# Recognition of an HI0074 family subunit by a minibinder

The target is the substrate-binding subunit of an HI0074 family nucleotidyltransferase from a Bdellovibrionales bacterium, or possibly one domain of it. The site is a largely helical surface where nonpolar side chains lie among charged and polar ones.

Target sequence: MAKVSLIEYEKALSTLNESLELYRNSGSGSVEQRAFRDTCIQRFEFCVELAWKVSKKVMGTGSTAPKMVIREMAQNNFIDNPQLWLSFVDARNKSSHTYDEDIAAEVFTVVKMFPQEGVRLLESLKAR

Starting binder, 63 residues: KKKKKKIIAKLVRIINRITRFLFHYYTPHNDDGDDDDDDDDAFIALLLDFQQIFFPFLSQILQ

The predicted pose of the binder on its target:
Amino acid sequence: MAKVSLIEYEKALSTLNESLELYRNSGSGSVEQRAFRDTCIQRFEFCVELAWKVSKKVMGTGSTAPKMVIREMAQNNFIDNPQLWLSFVDARNKSSHTYDEDIAAEVFTVVKMFPQEGVRLLESLKAR
Amino acid sequence: KKKKKKIIAKLVRIINRITRFLFHYYTPHNDDGDDDDDDDDAFIALLLDFQQIFFPFLSQILQ
């Protein structure tokens, strides 16, 4: 079965965690902390994109809309909290507007919630 | 020390801007139905690999 590679998704998760650590180790309010926050947001975008796309391949579904794939992921028990995952898609869509500080801060609160959920998905996909 | 941190911040911002531009240019979220998801995954992984070339040097510069 399934030659669906999880390597790219797993790498994206690893890089997000790396950038979150760089963010946490940066001085509060520093210029480098803002740069690392932008990195975190960008890597989160990659994680969200890869998460639903790799899940689509594992499920063999023809759905092409991210939110439809997420609902199918919940129906197939790959995720427990579809509403949170829908909010990940919403945050990903806002990420092109993170030049606005208020939007960046809003998106970043969502970004910090992704690693735990992203790892749970990875584990569910590997179990299949 | 302050100078190194400002340089690192500028480099990170440049790398992020280039990466974001390439990502949105290459993966425009079309719904052709017959899109090639494997190409998207590989391209994203390549962008991440490109960024990670610089991250070991960040640790050295921040010292």

The binder lays two helices against the site. All structures and binding outcomes here are computational predictions, never assay measurements. Every mutation is in the binder, and each mutant is built from and compared with the incumbent, the best design so far.

## L22G

Binder L22, in helix 1, makes no steady target contact. The mutant is predicted to perform on par with the incumbent, which stays. Glycine makes no contact either, so this side chain seems dispensable.

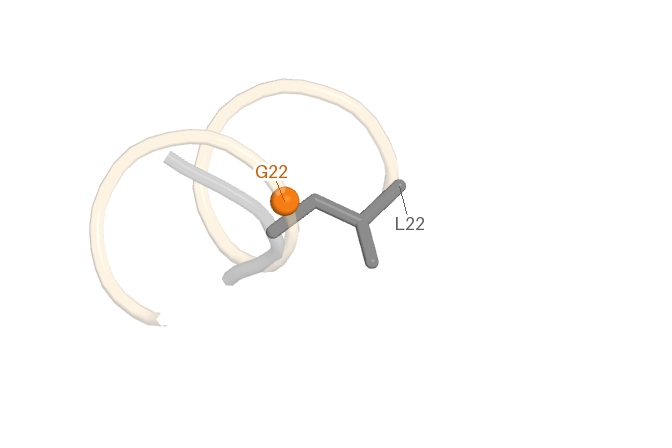
L22G, with no target residue near enough to draw; close-ups show old side chains gray, new ones orange and target residues blue. In every panel, a dashed line is a polar contact in that particular model; the text counts only contacts that most of the models share.

## F23Y

Binder F23, in helix 1, packs against target F46 and E49. F23Y behaves in the model as an improved binder and becomes the incumbent. Tyrosine keeps only the F46 contact, and binder F55 leaves target R43, so the contacts do not explain the gain.

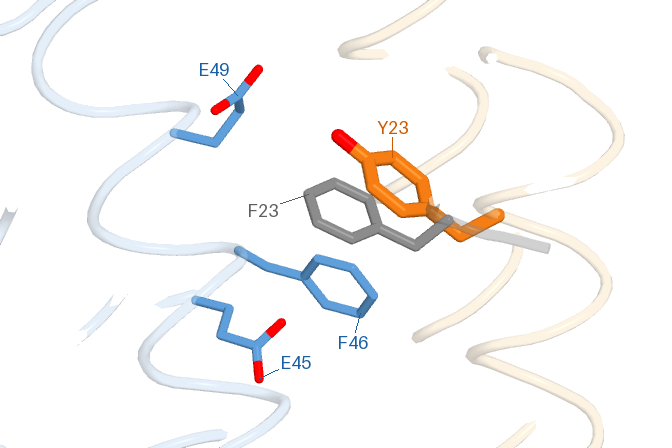
F23Y with target E45, F46 and E49.

## K2E+N16L+T19V+D40E

Binder K2 has no steady partner, N16 hydrogen-bonds to target T39 and Q42, T19 rests on target Q42 and F46, and D40 pairs with target K53. The predicted complex is likely no different in strength, and the incumbent stays. L16 packs on target D38, T39 and Q42, while V19 keeps threonine's partners. E40 retains the salt bridge but approaches the like charge of target E49, so gains and costs may cancel.

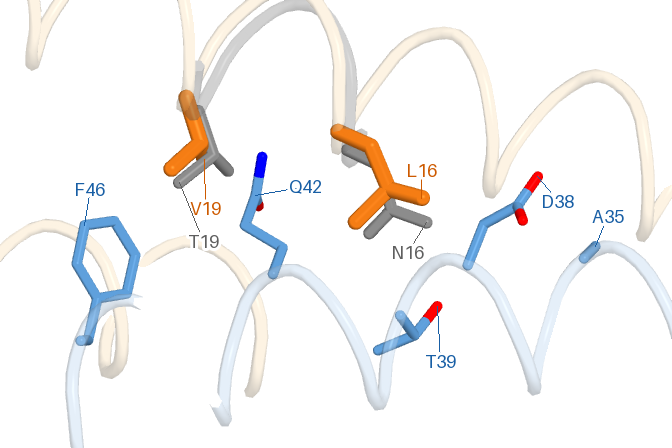
N16L and T19V with target A35, D38, T39, Q42 and F46.

## K2E

Binder K2, near the start of helix 1, has no lasting target contact. The computed verdict is neutral, and the mutation is dropped. Glutamate also finds no partner, probably why reversing the charge matters little.

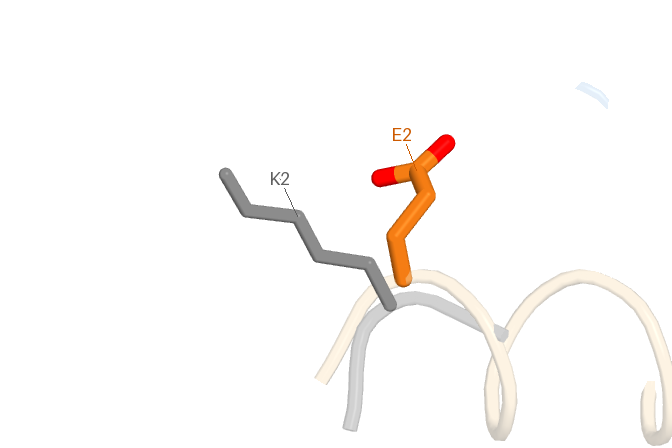
K2E, with no target residue near enough to draw.

## V12P+R20K+D34Y+D37S

Binder V12 packs on target A35 and F36, and R20 pairs with target E45. Loop residue D34 grazes target K56, while D37 grazes K56 and K57. This form is predicted to grip far less tightly and is discarded. No reliable complex emerges. Proline, lacking a backbone NH, may disrupt helix 1, although the other mutations could contribute.

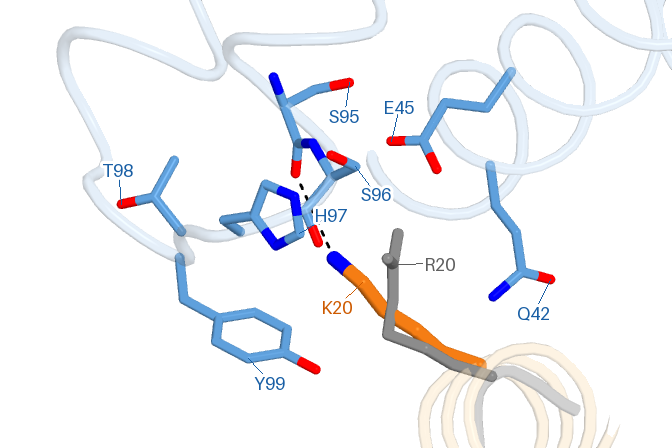
R20K with target Q42, E45 and S95 through Y99.

## A9R+D41W+A45E+L48Y

Binder A9 touches target V31 and E32. In helix 2, D41 meets target E8, L50 and K57, A45 touches E8, and L48 lies against A12, T15, R43 and F46. The mutant is predicted to perform far worse than the incumbent, which stays. Its placement is uncertain. Every replacement is larger, suggesting crowding, and E45 could also repel target E8.

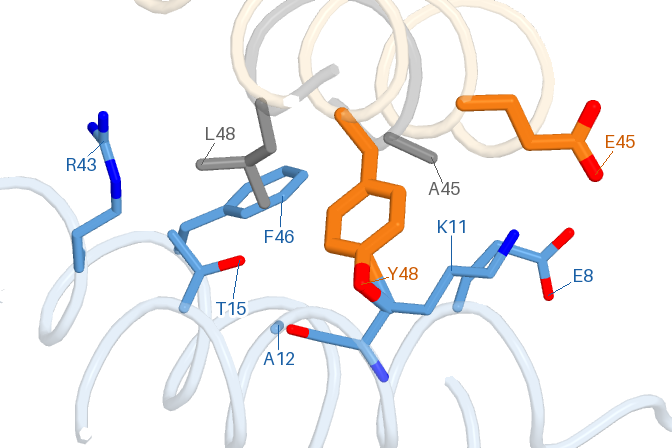
L48Y and A45E with target E8, K11, A12, T15, R43 and F46.

## N16L

Binder N16 packs against and hydrogen-bonds to target T39, with a backbone hydrogen bond to Q42. N16L behaves as an improved binder in the prediction and becomes the incumbent. Leucine keeps the backbone bond and packs across target D38, T39 and Q42. Covering the nonpolar parts of these polar residues apparently outweighs the lost hydrogen bond. Since K2E is neutral, T19V, D40E or both probably masked this benefit earlier.

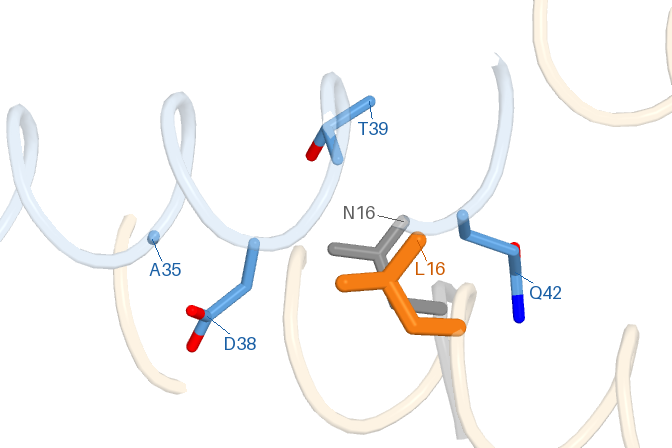
N16L with target A35, D38, T39 and Q42.

## D36A

Binder D36 sits in the loop without a steady target partner. The modelled complex is likely as tight as before, and the incumbent stays. Alanine is equally unengaged, suggesting that this charge contributes little.

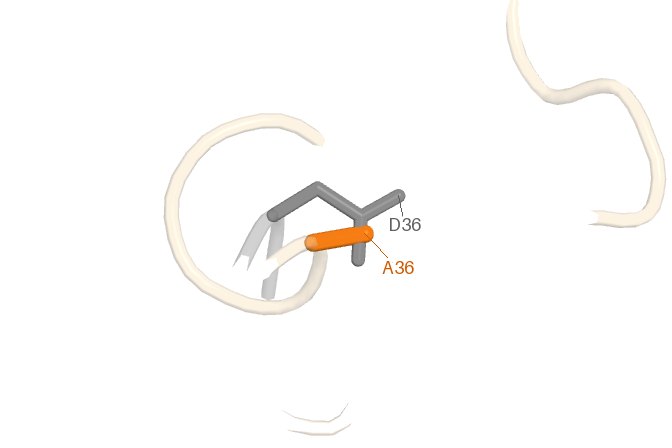
D36A, with no target residue near enough to draw.

## V12A+L16I+D38G+F55Y

Binder V12 touches target A35, and L16 covers target D38, T39 and Q42. The binder's own D38 pairs with target K57, while F55 packs on target L22, F36 and T39. The computed verdict is a large loss, and the mutant is discarded. No dependable binding arrangement is found. Altered packing and a helix-weakening glycine are plausible causes that cannot be separated.

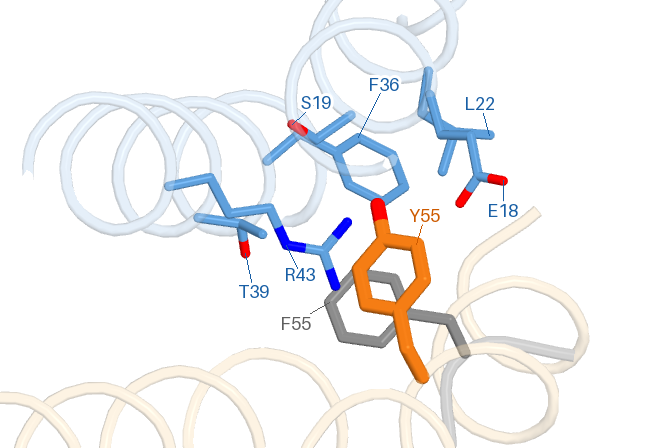
F55Y with target E18, S19, L22, F36, T39 and R43.

## D38E

Binder D38, in helix 2, forms a salt bridge with target K57. The D38E form is expected to grip just as tightly and is not retained. The longer glutamate only brushes K57, so this bridge appears expendable.

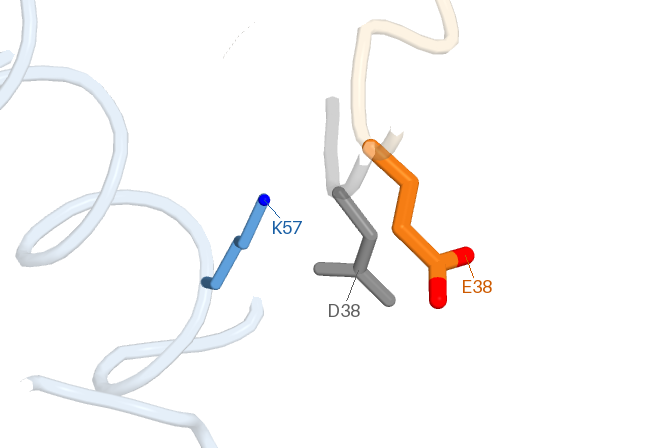
D38E with target K57.

## T19M+R20Q+D34E+L48T

Binder T19 rests on target Q42 and F46, R20 pairs with target E45, D34 has no steady partner, and L48 packs on target A12, T15 and F46. The mutant is predicted to perform far worse, leaving the incumbent in place. The model cannot dock it convincingly. Losing arginine's charge or leucine's nonpolar bulk could be responsible, but neither is isolated.

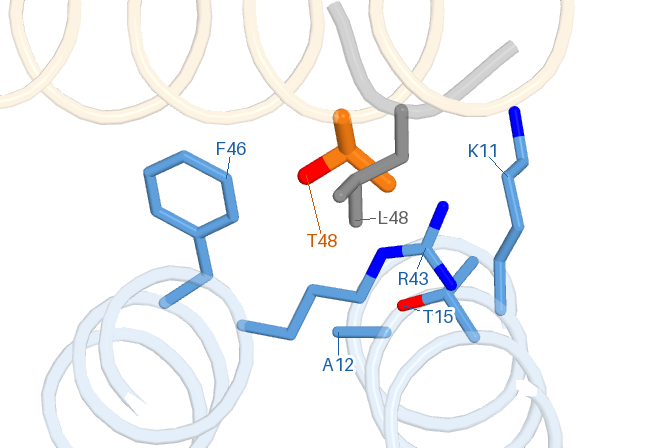
L48T with target K11, A12, T15, R43 and F46.

## A45S

Binder A45 touches target E8 and K11. In the model, A45S behaves as a binder equivalent to the incumbent, which stays. Serine keeps the E8 contact and hydrogen-bonds to K11, perhaps merely replacing bonds to water.

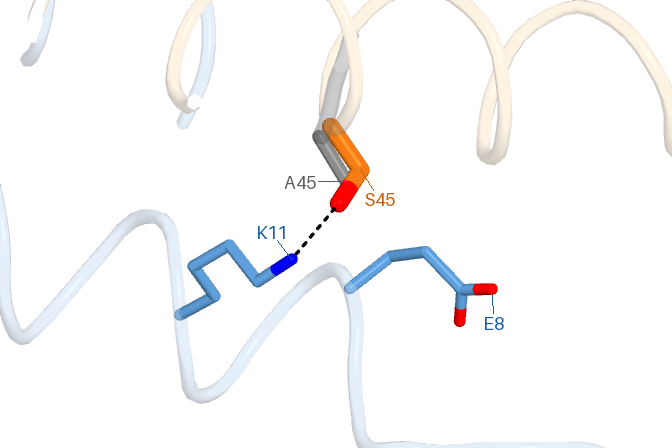
A45S with target E8 and K11.

## R13K+L22G+Y23W+A42K

Binder R13 lies near the like charge of target R34, L22 has no steady partner, Y23 packs on target F46, and A42 grazes target E8. The predicted complex is likely tighter, and all four mutations enter the incumbent. W23 spans target F46 and E49, K13 avoids R34, G22 remains unengaged and K42 still only grazes E8. Binder L47 also gains contact with F46, and Q52 hydrogen-bonds to target R43. A broader ring and reduced repulsion may both help; L22G alone was neutral.

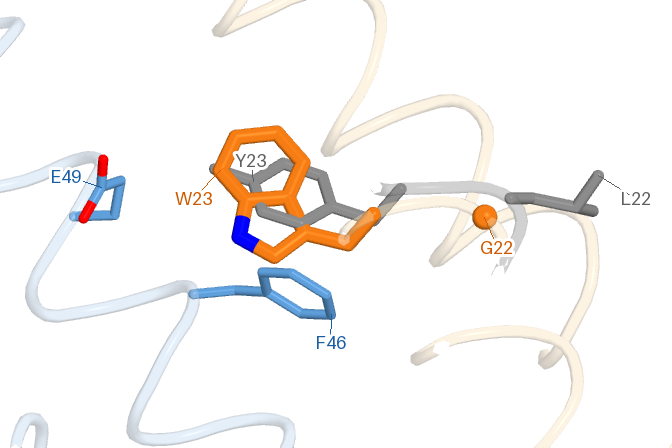
Y23W and L22G with target F46 and E49.

## T27K+D41A+A45S+I61A

Binder T27 and I61 lack steady partners, and A45 touches target E8. Binder D41 packs on target L50 and pairs with K57, but also presses against the negative E8. The computed verdict is a gain, and this mutant becomes the incumbent. A41 touches only E8, S45 hydrogen-bonds to target K11, K27 grazes target E49 and A61 stays free. Binder D37 gains a salt bridge to target K53. Relief of repulsion at E8 is a plausible explanation, though only A45S has been tried alone, without benefit.

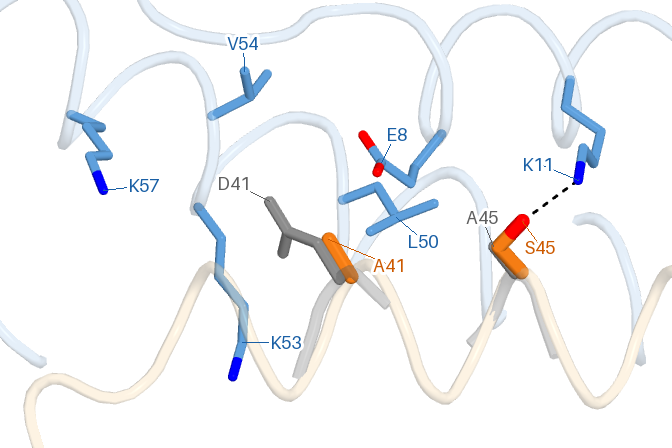
D41A and A45S with target E8, K11, L50, K53, V54 and K57.

## K13H+G33N+D34E+L62V

Binder K13 and D34 have no steady partners, G33 grazes target T64, and L62 packs on target F36. This form is predicted to grip just as tightly, so the incumbent stays. H13 packs on target A35 and hydrogen-bonds to target D38, N33 brushes target K56, and E34 remains free. V62 keeps the F36 contact, but binder F55 loses it, possibly offsetting the additions.

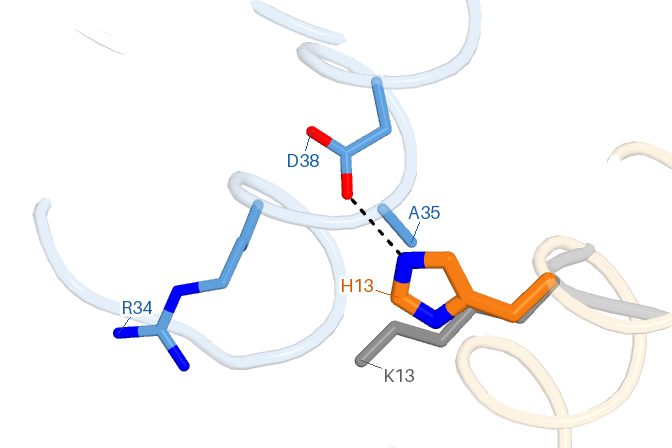
K13H with target R34, A35 and D38.

## L16Y+D38Y+I44V+L48V

Binder L16 covers target D38, T39 and Q42, and binder D38 pairs with target K57. Binder I44 packs on target F46, E49 and L50, and L48 on A12, T15 and F46. The mutant is predicted to perform far worse and is discarded. No trustworthy complex results. Two shorter valines may leave gaps around F46, while the tyrosines may crowd their surroundings.

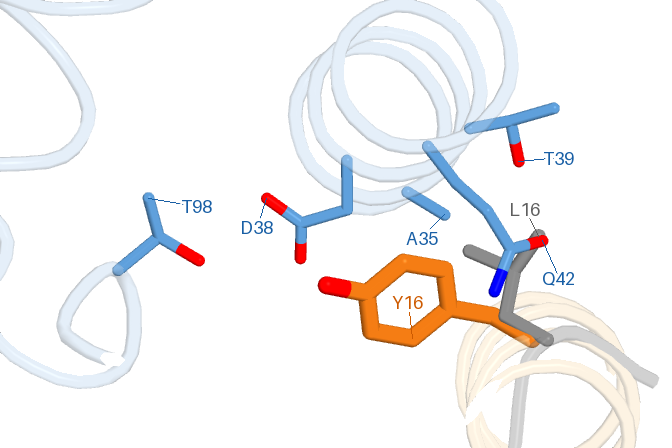
L16Y with target A35, D38, T39, Q42 and T98.

## What the target asks of a binder

The best design carries R13K+N16L+L22G+F23W+T27K+D41A+A42K+A45S+I61A. It is predicted to bind far better than the start, with a confidently modelled interface.

Final sequence: KKKKKKIIAKLVKIILRITRFGWHYYKPHNDDGDDDDDDDAKFISLLLDFQQIFFPFLSQALQ

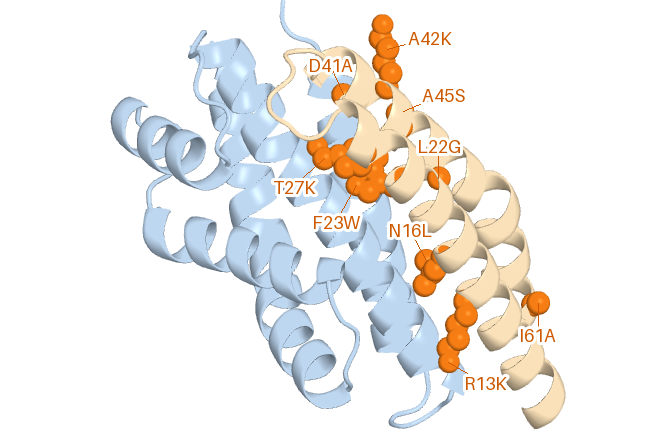
The final complex, with the target pale blue, the binder pale orange and side chains changed from the start as orange spheres.

The predictions favor enclosing target F46 with binder T19, a large aromatic at position 23, and aliphatic I44, L47 and L48. They favor leucine over asparagine at binder position 16, against target D38, T39 and Q42. Binder V12 extends the packing to target A35, and F55 and L62 to target F36.

Around this core, the preferred design matches charges: binder K5 and R20 meet target E32 and E45, while binder D37, D38, D40 and D49 meet the target's lysines. Binder Q51 and Q52 hydrogen-bond to target R43. Small, uncharged residues at binder positions 41 and 45 appear to suit target E8.

The predictions argue against like charges in close contact, proline within helix 1, and replacing several packing residues at once. Every mutant altering binder V12, R20 or L48 fares far worse, so these are best preserved, although none was changed alone.